Designing a minibinder against a bacterial SMI1/KNR4 family protein

The target is a bacterial protein of the SMI1/KNR4 family, and the sequence used here may be a single domain of it. The site is a largely polar surface of loops and helices, with one strand residue among them.

Target sequence: MDKGDKMKLINSNELFNFLEKLDPVIKDKGRIPQIDKKYTEFIHQFKEVSITPDIVLYGYRKAIEWNKRASDNNLPQNLWLIGQSGQGDEWFLNEQTKTVFFFDHNQGEYGGLENFLNLQIDFTGFLRMGFLLAKLEQRLEKDQSIDEFKQVVMGLMNSIHPQLFEMFPYKYFD

Starting design, a 65-residue minibinder: MKKIEKIVKLPDREVYREIYEFGKTAIVFFSYRNKNGRLVEGISIYKYDKLGRLRFQYRSQRYID

A model of the two together, with the target as the first chain:
Amino acid sequence: MDKGDKMKLINSNELFNFLEKLDPVIKDKGRIPQIDKKYTEFIHQFKEVSITPDIVLYGYRKAIEWNKRASDNNLPQNLWLIGQSGQGDEWFLNEQTKTVFFFDHNQGEYGGLENFLNLQIDFTGFLRMGFLLAKLEQRLEKDQSIDEFKQVVMGLMNSIHPQLFEMFPYKYFD
Amino acid sequence: MKKIEKIVKLPDREVYREIYEFGKTAIVFFSYRNKNGRLVEGISIYKYDKLGRLRFQYRSQRYID
């Protein structure tokens, strides 16, 4: 919040500074696949969080419950559901690629892996992008323009992974 | 009431969608055949936020055949 007006990427060692911790933390590490160290730390130590209205990360219990439902609905192998968007879409980590995948719910049902979008970023990159987009969301909530930030946001997102700005499924700039 | 028809085309299916808009509410009737050949029909309900984005509210579906 205090640095909310600057368009910069949060450092990877500060990712969890603004998140609400669980009390007590989850000690049982066996129910969540250990795909990514940062995700493992998040899911066992922090509560569910909405980083933006379209990047909502499930907490421990909900992640387990919703992955059981996804498996029952033929989710492809190696995908672990980590969250949702407010538009009805879903975010995943892929155990093989260690990257974040996206599913557009308008496709009806999952189908094969070719129906998912691979953002080609890991969980750390996903969070860094999410906090950047949260700054745009804060301005939009205040009815402030974001147009002047297009080039800097594009540069920052593409510094996480080339073409990430273009690949991201929701467009802030048109 | 405004009606919009769209088809989401995928390699393995086509999802037909009828979209009805009433003020800030969109109701979508959708149908497709799944990989097992069964007809799925359903309804999704959305509300537009102040920025014009669809915010998911509810979904229900069933197999018809």

The binder meets the target mainly through its strands. They lie against the target stretch from H105 to E109 and the segment from G86 to G88, while the binder's fifth strand and the loop before it reach target D54, E137, L140 and E141. All structures and binding effects described here come from computation, and none has been measured. Each variant adds binder mutations to the running best, initially the starting design, and is compared with it.

R13G+L51V+R53K is predicted to be severely damaging. In the starting design, binder R13 on the second strand hydrogen bonds to the backbone of target Q107 and E109, loop residue L51 rests against target L140, and R53 forms a salt bridge with target E137. Glycine removes the first side chain, valine shortens the second, and lysine keeps the charge of the third with a different geometry. The variant cannot be placed reliably on the target, so its new contacts are unknown.

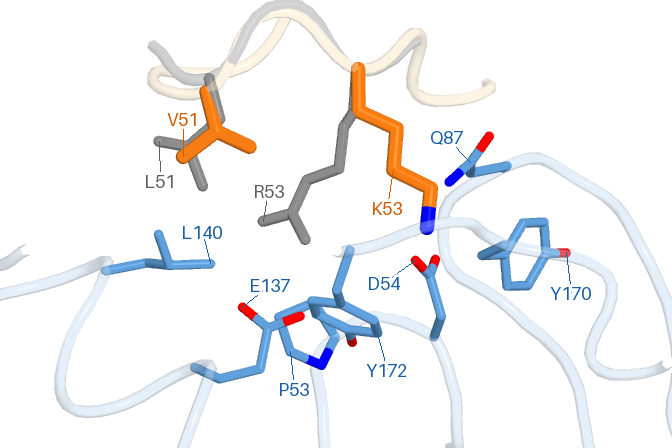
R53K and L51V overlaid on the earlier pose near target E137 and L140, with old side chains in gray, new ones in orange and target residues in blue. These views use one predicted model apiece and draw its polar contacts as dashes; the text follows the consensus of the predictions, so the two can differ.

V8I+F56L is predicted to bind better and becomes the running best. On the first strand, binder V8 only grazes target N106, whereas the larger isoleucine settles against it. On the fifth strand, L56 keeps the backbone-to-backbone hydrogen bond with target G86 and the contact with G88, but gives up the phenylalanine's contact with Q87. Elsewhere, binder P11 meets target E114, Y32 and N34 gain contacts with target E109, and R59 loses its bond to the target G108 backbone. A closer fit at N106 is a plausible explanation, though either mutation could be responsible.

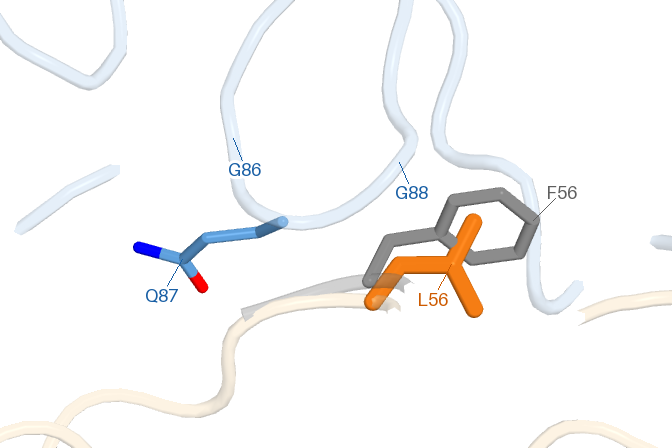
F56L beside target G86, Q87 and G88.

I4S+R17Q+L39K is predicted to be advantageous and is carried forward as the running best. Binder positions 4 and 39 have no lasting contact with the target before or after. Q17, on the second strand, keeps the arginine's hydrogen bond to target N106 with less surface contact, and its neutral amide is a natural partner for asparagine. Binder R13 gains a bond to the target Y110 backbone, while P11 loses target E114, D12 loses its bond to target N115, and Y32 loses its bond to the E109 backbone. These mixed changes do not clearly explain the gain.

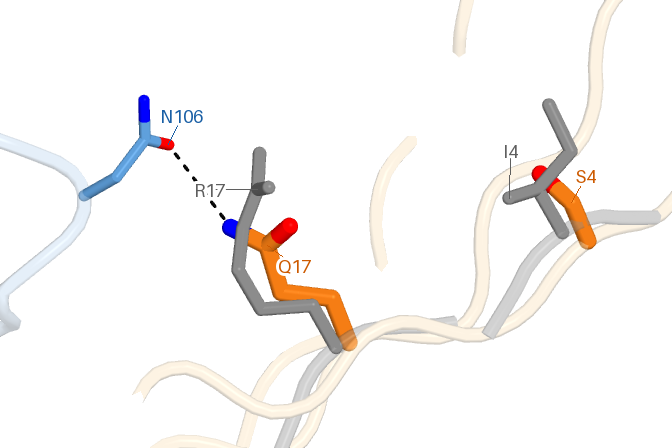
R17Q and I4S, shown with target N106.

R13E+N34L+R55K is predicted to bind far worse, and the modelled complex has no dependable arrangement. Binder R13 donates hydrogen bonds to the backbone of target Q107, E109 and Y110. Glutamate cannot do this, and it would bring a negative charge close to E109. Binder R55, on the fifth strand, forms a salt bridge with target D54 and lies against G86, a fit that lysine may not reproduce. Binder N34, on the third strand, only brushes target E109. The charge reversal is the most obvious suspect, but it is not isolated.

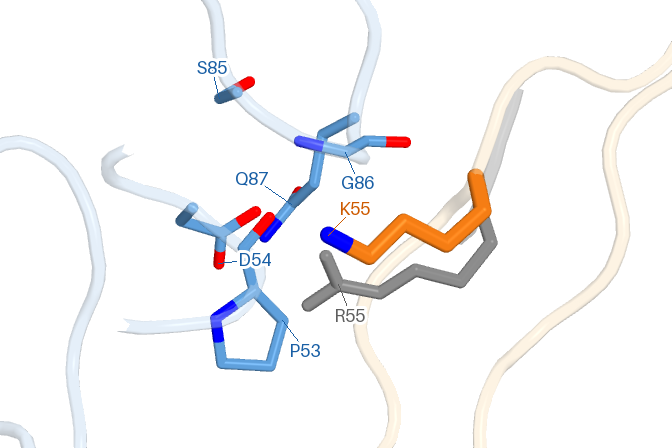
R55K overlaid on the earlier pose near target D54 and G86.

R13V+L51G+Q61R is predicted to be strongly damaging, with the binder's position again uncertain. Valine has neither the reach nor the donor groups of binder R13, and glycine removes the side chain that covers target L140. Binder Q61 has only a marginal contact with target G108. Three different replacements of R13 now coincide with a large loss, which suggests that its backbone bonds anchor the binder, although other mutations accompany each one.

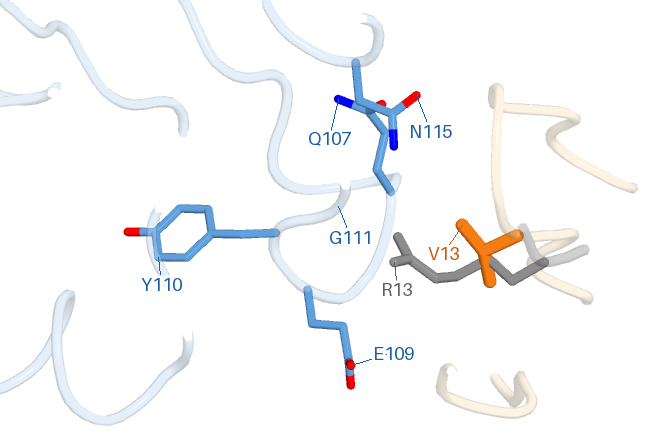
R13V overlaid on the earlier pose near target Q107, E109 and Y110.

With V15A+Y46E+R59G, the design is predicted to bind much worse. In the running best, binder V15 sits against target Q107. Binder Y46, on the fourth strand, and R59, on the fifth, both lie against target H105, with Y46 hydrogen bonding to that residue and R59 to its backbone. No trustworthy placement emerges for the variant. Taking bulk from all three positions probably leaves this part of the target poorly covered.

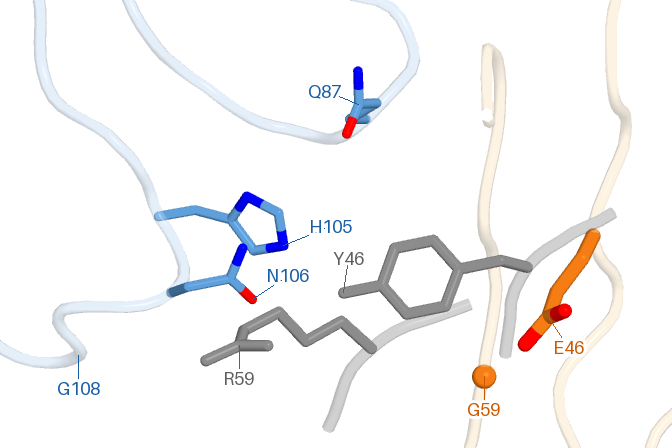
Y46E and R59G with target H105, N106 and G108.

S44F+S60A is predicted to be tolerated, with about the same binding, and the running best stays. Neither binder serine has a steady target contact, and A60 adds none. F44 reaches from the fourth strand to lie against target H105, while binder R59 loses both its contact and its hydrogen bond there. The new ring seems to trade one way of engaging the histidine for another.

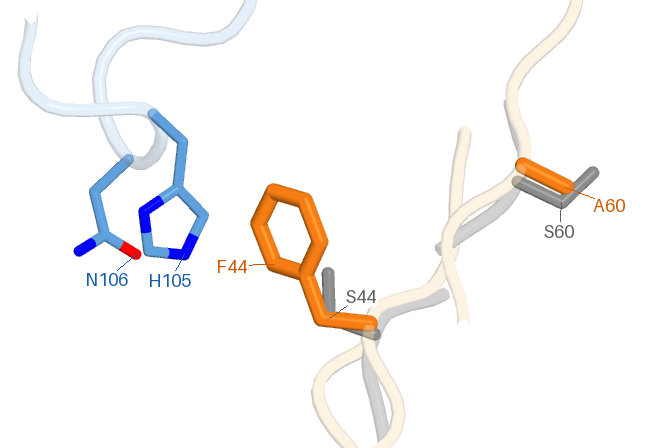
S44F and S60A with target H105 and N106.

N34R+L51K+R55L is predicted to be highly damaging and yields no reliable model of the complex. Leucine at binder position 55 cannot form the salt bridge with target D54, and lysine at 51 puts a charge where a nonpolar side chain met target L140. Arginine at 34 replaces a light touch on target E109 with a much longer, charged side chain. The first two changes both mismatch their partners, so either could account for the loss.

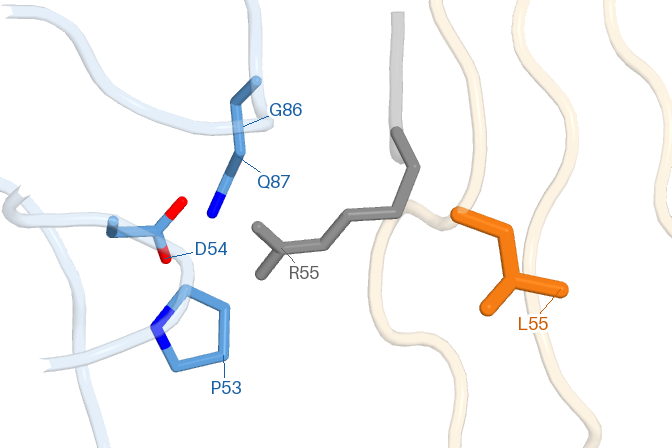
R55L overlaid on the earlier pose near target D54 and G86.

L51M+L56H+R59Q is predicted to bind worse. Binder M51 still meets target L140, and H56 keeps the backbone bond to target G86 while touching Q87 and G88. Q59 loses the arginine's bond to the target H105 backbone and only skims that residue. Around target E109, binder Y32 shifts its hydrogen bond to the backbone, and N34 and Y63 gain bonds. Weaker engagement of H105, with no new ring to compensate, may be the cost, but the other two mutations could contribute.

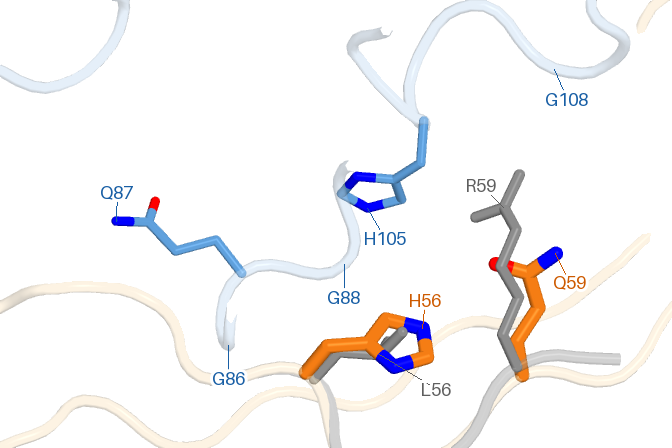
L56H and R59Q with target G86, Q87, G88 and H105.

I8V+D12T+N34K is predicted to bind far worse. Returning to valine at binder position 8 weakens the contact with target N106. Loop residue T12 brushes target E114 and N115, where D12 brushed G111 and N115. K34 gains a salt bridge with target E109, but binder Y32 loses its hydrogen bond to E109 and R13 loses its bond to the Y110 backbone. The lysine may be competing with an established network, though the contacts only partly explain so large a drop.

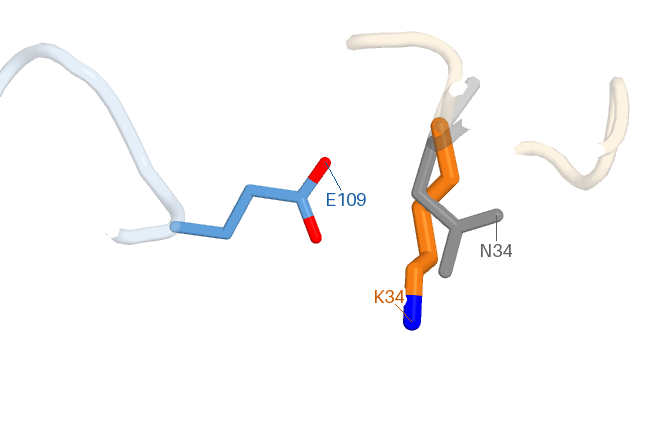
N34K beside target E109.

L54F+R59L is predicted to be damaging. Binder position 54, on the fifth strand, stays at the fringe of target G86 and Q87 with either side chain. L59 has no steady target contact, so the arginine's hold on H105 disappears. Binder R13 also loses its bond to target Y110, and K50 its salt bridge with target D143. New contacts from P11 to target E114 and from Y32 to the E109 backbone apparently do not make up the difference.

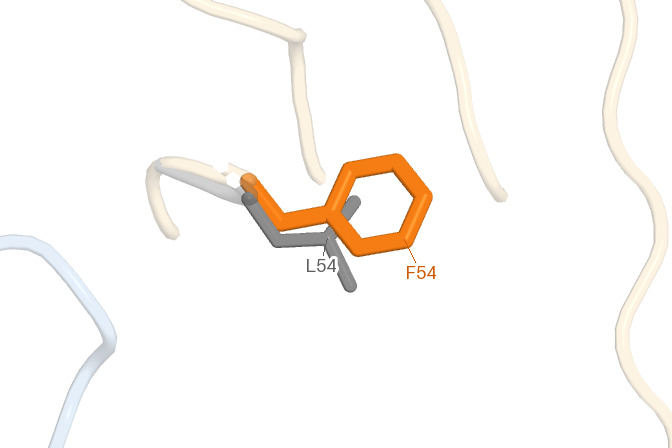
L54F, with no target residue near enough to be drawn.

R55L+L56D is predicted to be very damaging, leaving the binder without a dependable position on the target. Binder L55 cannot pair with target D54. Aspartate at 56 could in principle keep the backbone bond to target G86, but it would place a charge where leucine lies against G88. Every replacement of R55 accompanies a large loss, consistent with an important salt bridge, though none is tested alone.

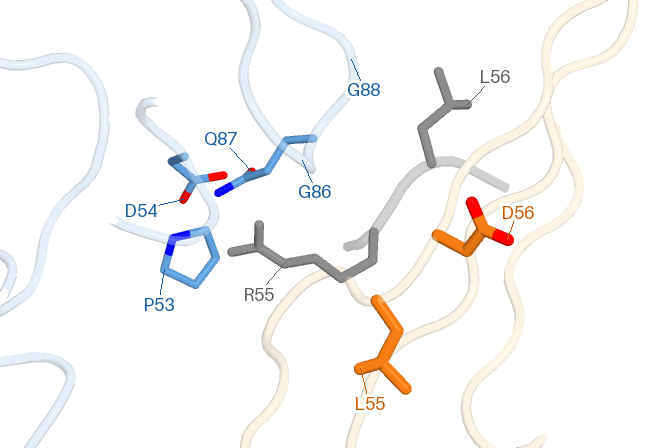
R55L and L56D overlaid on the earlier pose near target D54, G86 and G88.

For S44F+I64V, predicted binding is essentially unchanged, and the mutations are not kept. Binder F44 again contacts target H105 while R59 lets go of it, and P11 picks up target E114. Position 64, in a loop at the binder's end, has no steady target contact as isoleucine or valine.

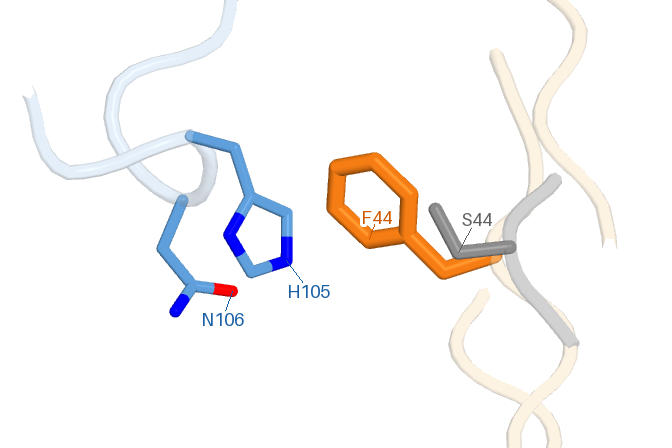
S44F next to target H105 and N106.

F22Y+S44F is predicted to be tolerated, and it does not displace the running best. Binder position 22, on the second strand, makes no lasting target contact with either ring. F44 takes over target H105, and binder R59 now bonds to the target G108 backbone. The same neutral result with three different partner mutations suggests that S44F is an even exchange.

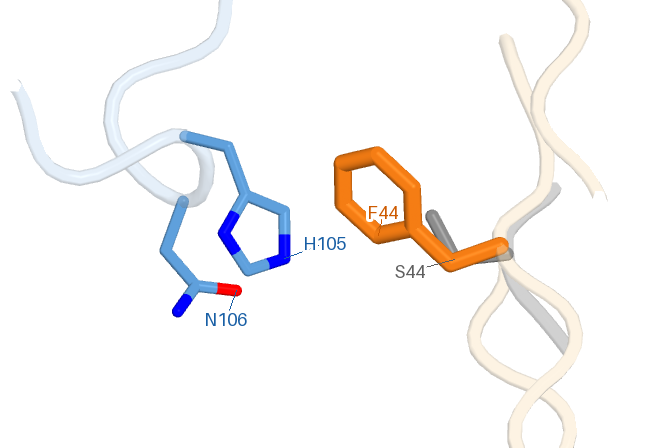
S44F with target H105 and N106.

L10G+Y32L+L54F is predicted to bind worse. Glycine removes the contact of binder L10, on the first strand, with target Q107. Binder Y32, on the third strand, lies across target G108 and E109 and hydrogen bonds to E109, whereas leucine only grazes Q107 and G108. F54 remains peripheral. Binder R13 loses its close contact with E109 and its bond to Y110. P11 gains target E114 and D12 bonds to target N115, but D12 also approaches the like-charged E114. Thinner coverage of target Q107 to E109 is the likely cause.

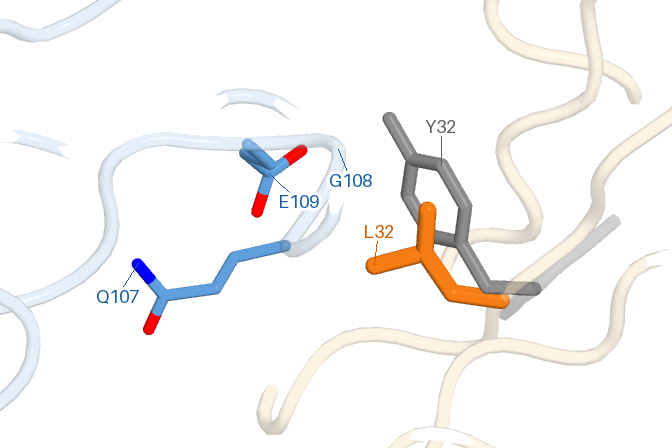
Y32L beside target Q107, G108 and E109.

I8M+Q17E+Y32F is predicted to be damaging. Binder M8 still lies against target N106, but E17 loses the glutamine's hydrogen bond to it. F32 keeps the ring contact with target G108 and E109 but lacks the hydroxyl that bonds to E109. Binder N34 gains a bond to E109 and Y46 one to N106, while R13 loses target Y110, V15 loses target Q107, and D12 nears the like-charged E114. The polar groups of Q17 and Y32 may both matter, but their effects cannot be separated here.

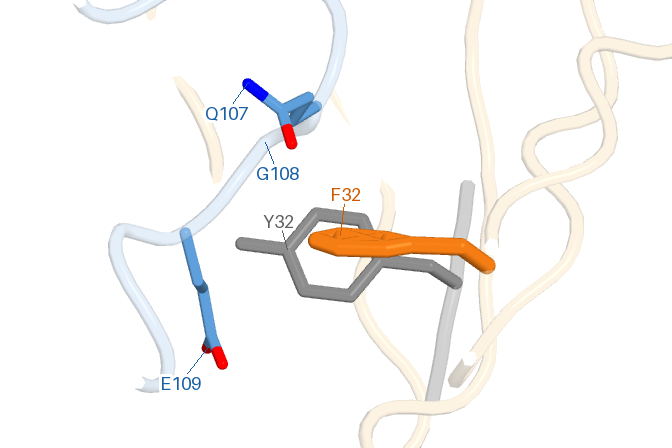
Y32F beside target Q107, G108 and E109.

The best design overall carries I4S+V8I+R17Q+L39K+F56L. It is predicted to bind better than the starting design, and its interface is modelled with confidence.

Final sequence: MKKSEKIIKLPDREVYQEIYEFGKTAIVFFSYRNKNGRKVEGISIYKYDKLGRLRLQYRSQRYID

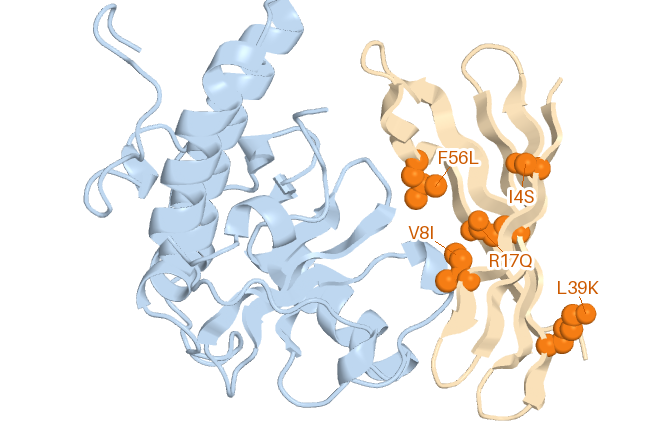
The final complex, with the target in pale blue, the binder in pale orange and side chains that differ from the start as orange spheres.

The predictions favor a binder that covers target H105 to Y110 with both close contact and hydrogen bonds. That means arginine at binder position 13 for the exposed backbone, tyrosine at 32 for E109, and tyrosine at 46 for H105, supported by R59 or, about equally, by F44. Target N106 is best matched by isoleucine at 8 and a neutral amide at 17, and Q107 by the nonpolar L10 and V15.

Along the fifth strand and its preceding loop, the predictions favor R55 opposite target D54, R53 opposite E137, K50 near E141 and D143, leucine at 51 against L140, and leucine at 56 with its backbone paired to G86. They disfavor replacing R13 or R55, shrinking or charging position 51, putting acids at 17, 46 or 56, and exchanging N34 for a longer or nonpolar side chain, even one that gains a salt bridge. Because the mutations come in groups, these preferences are inferences, best supported where several variants agree.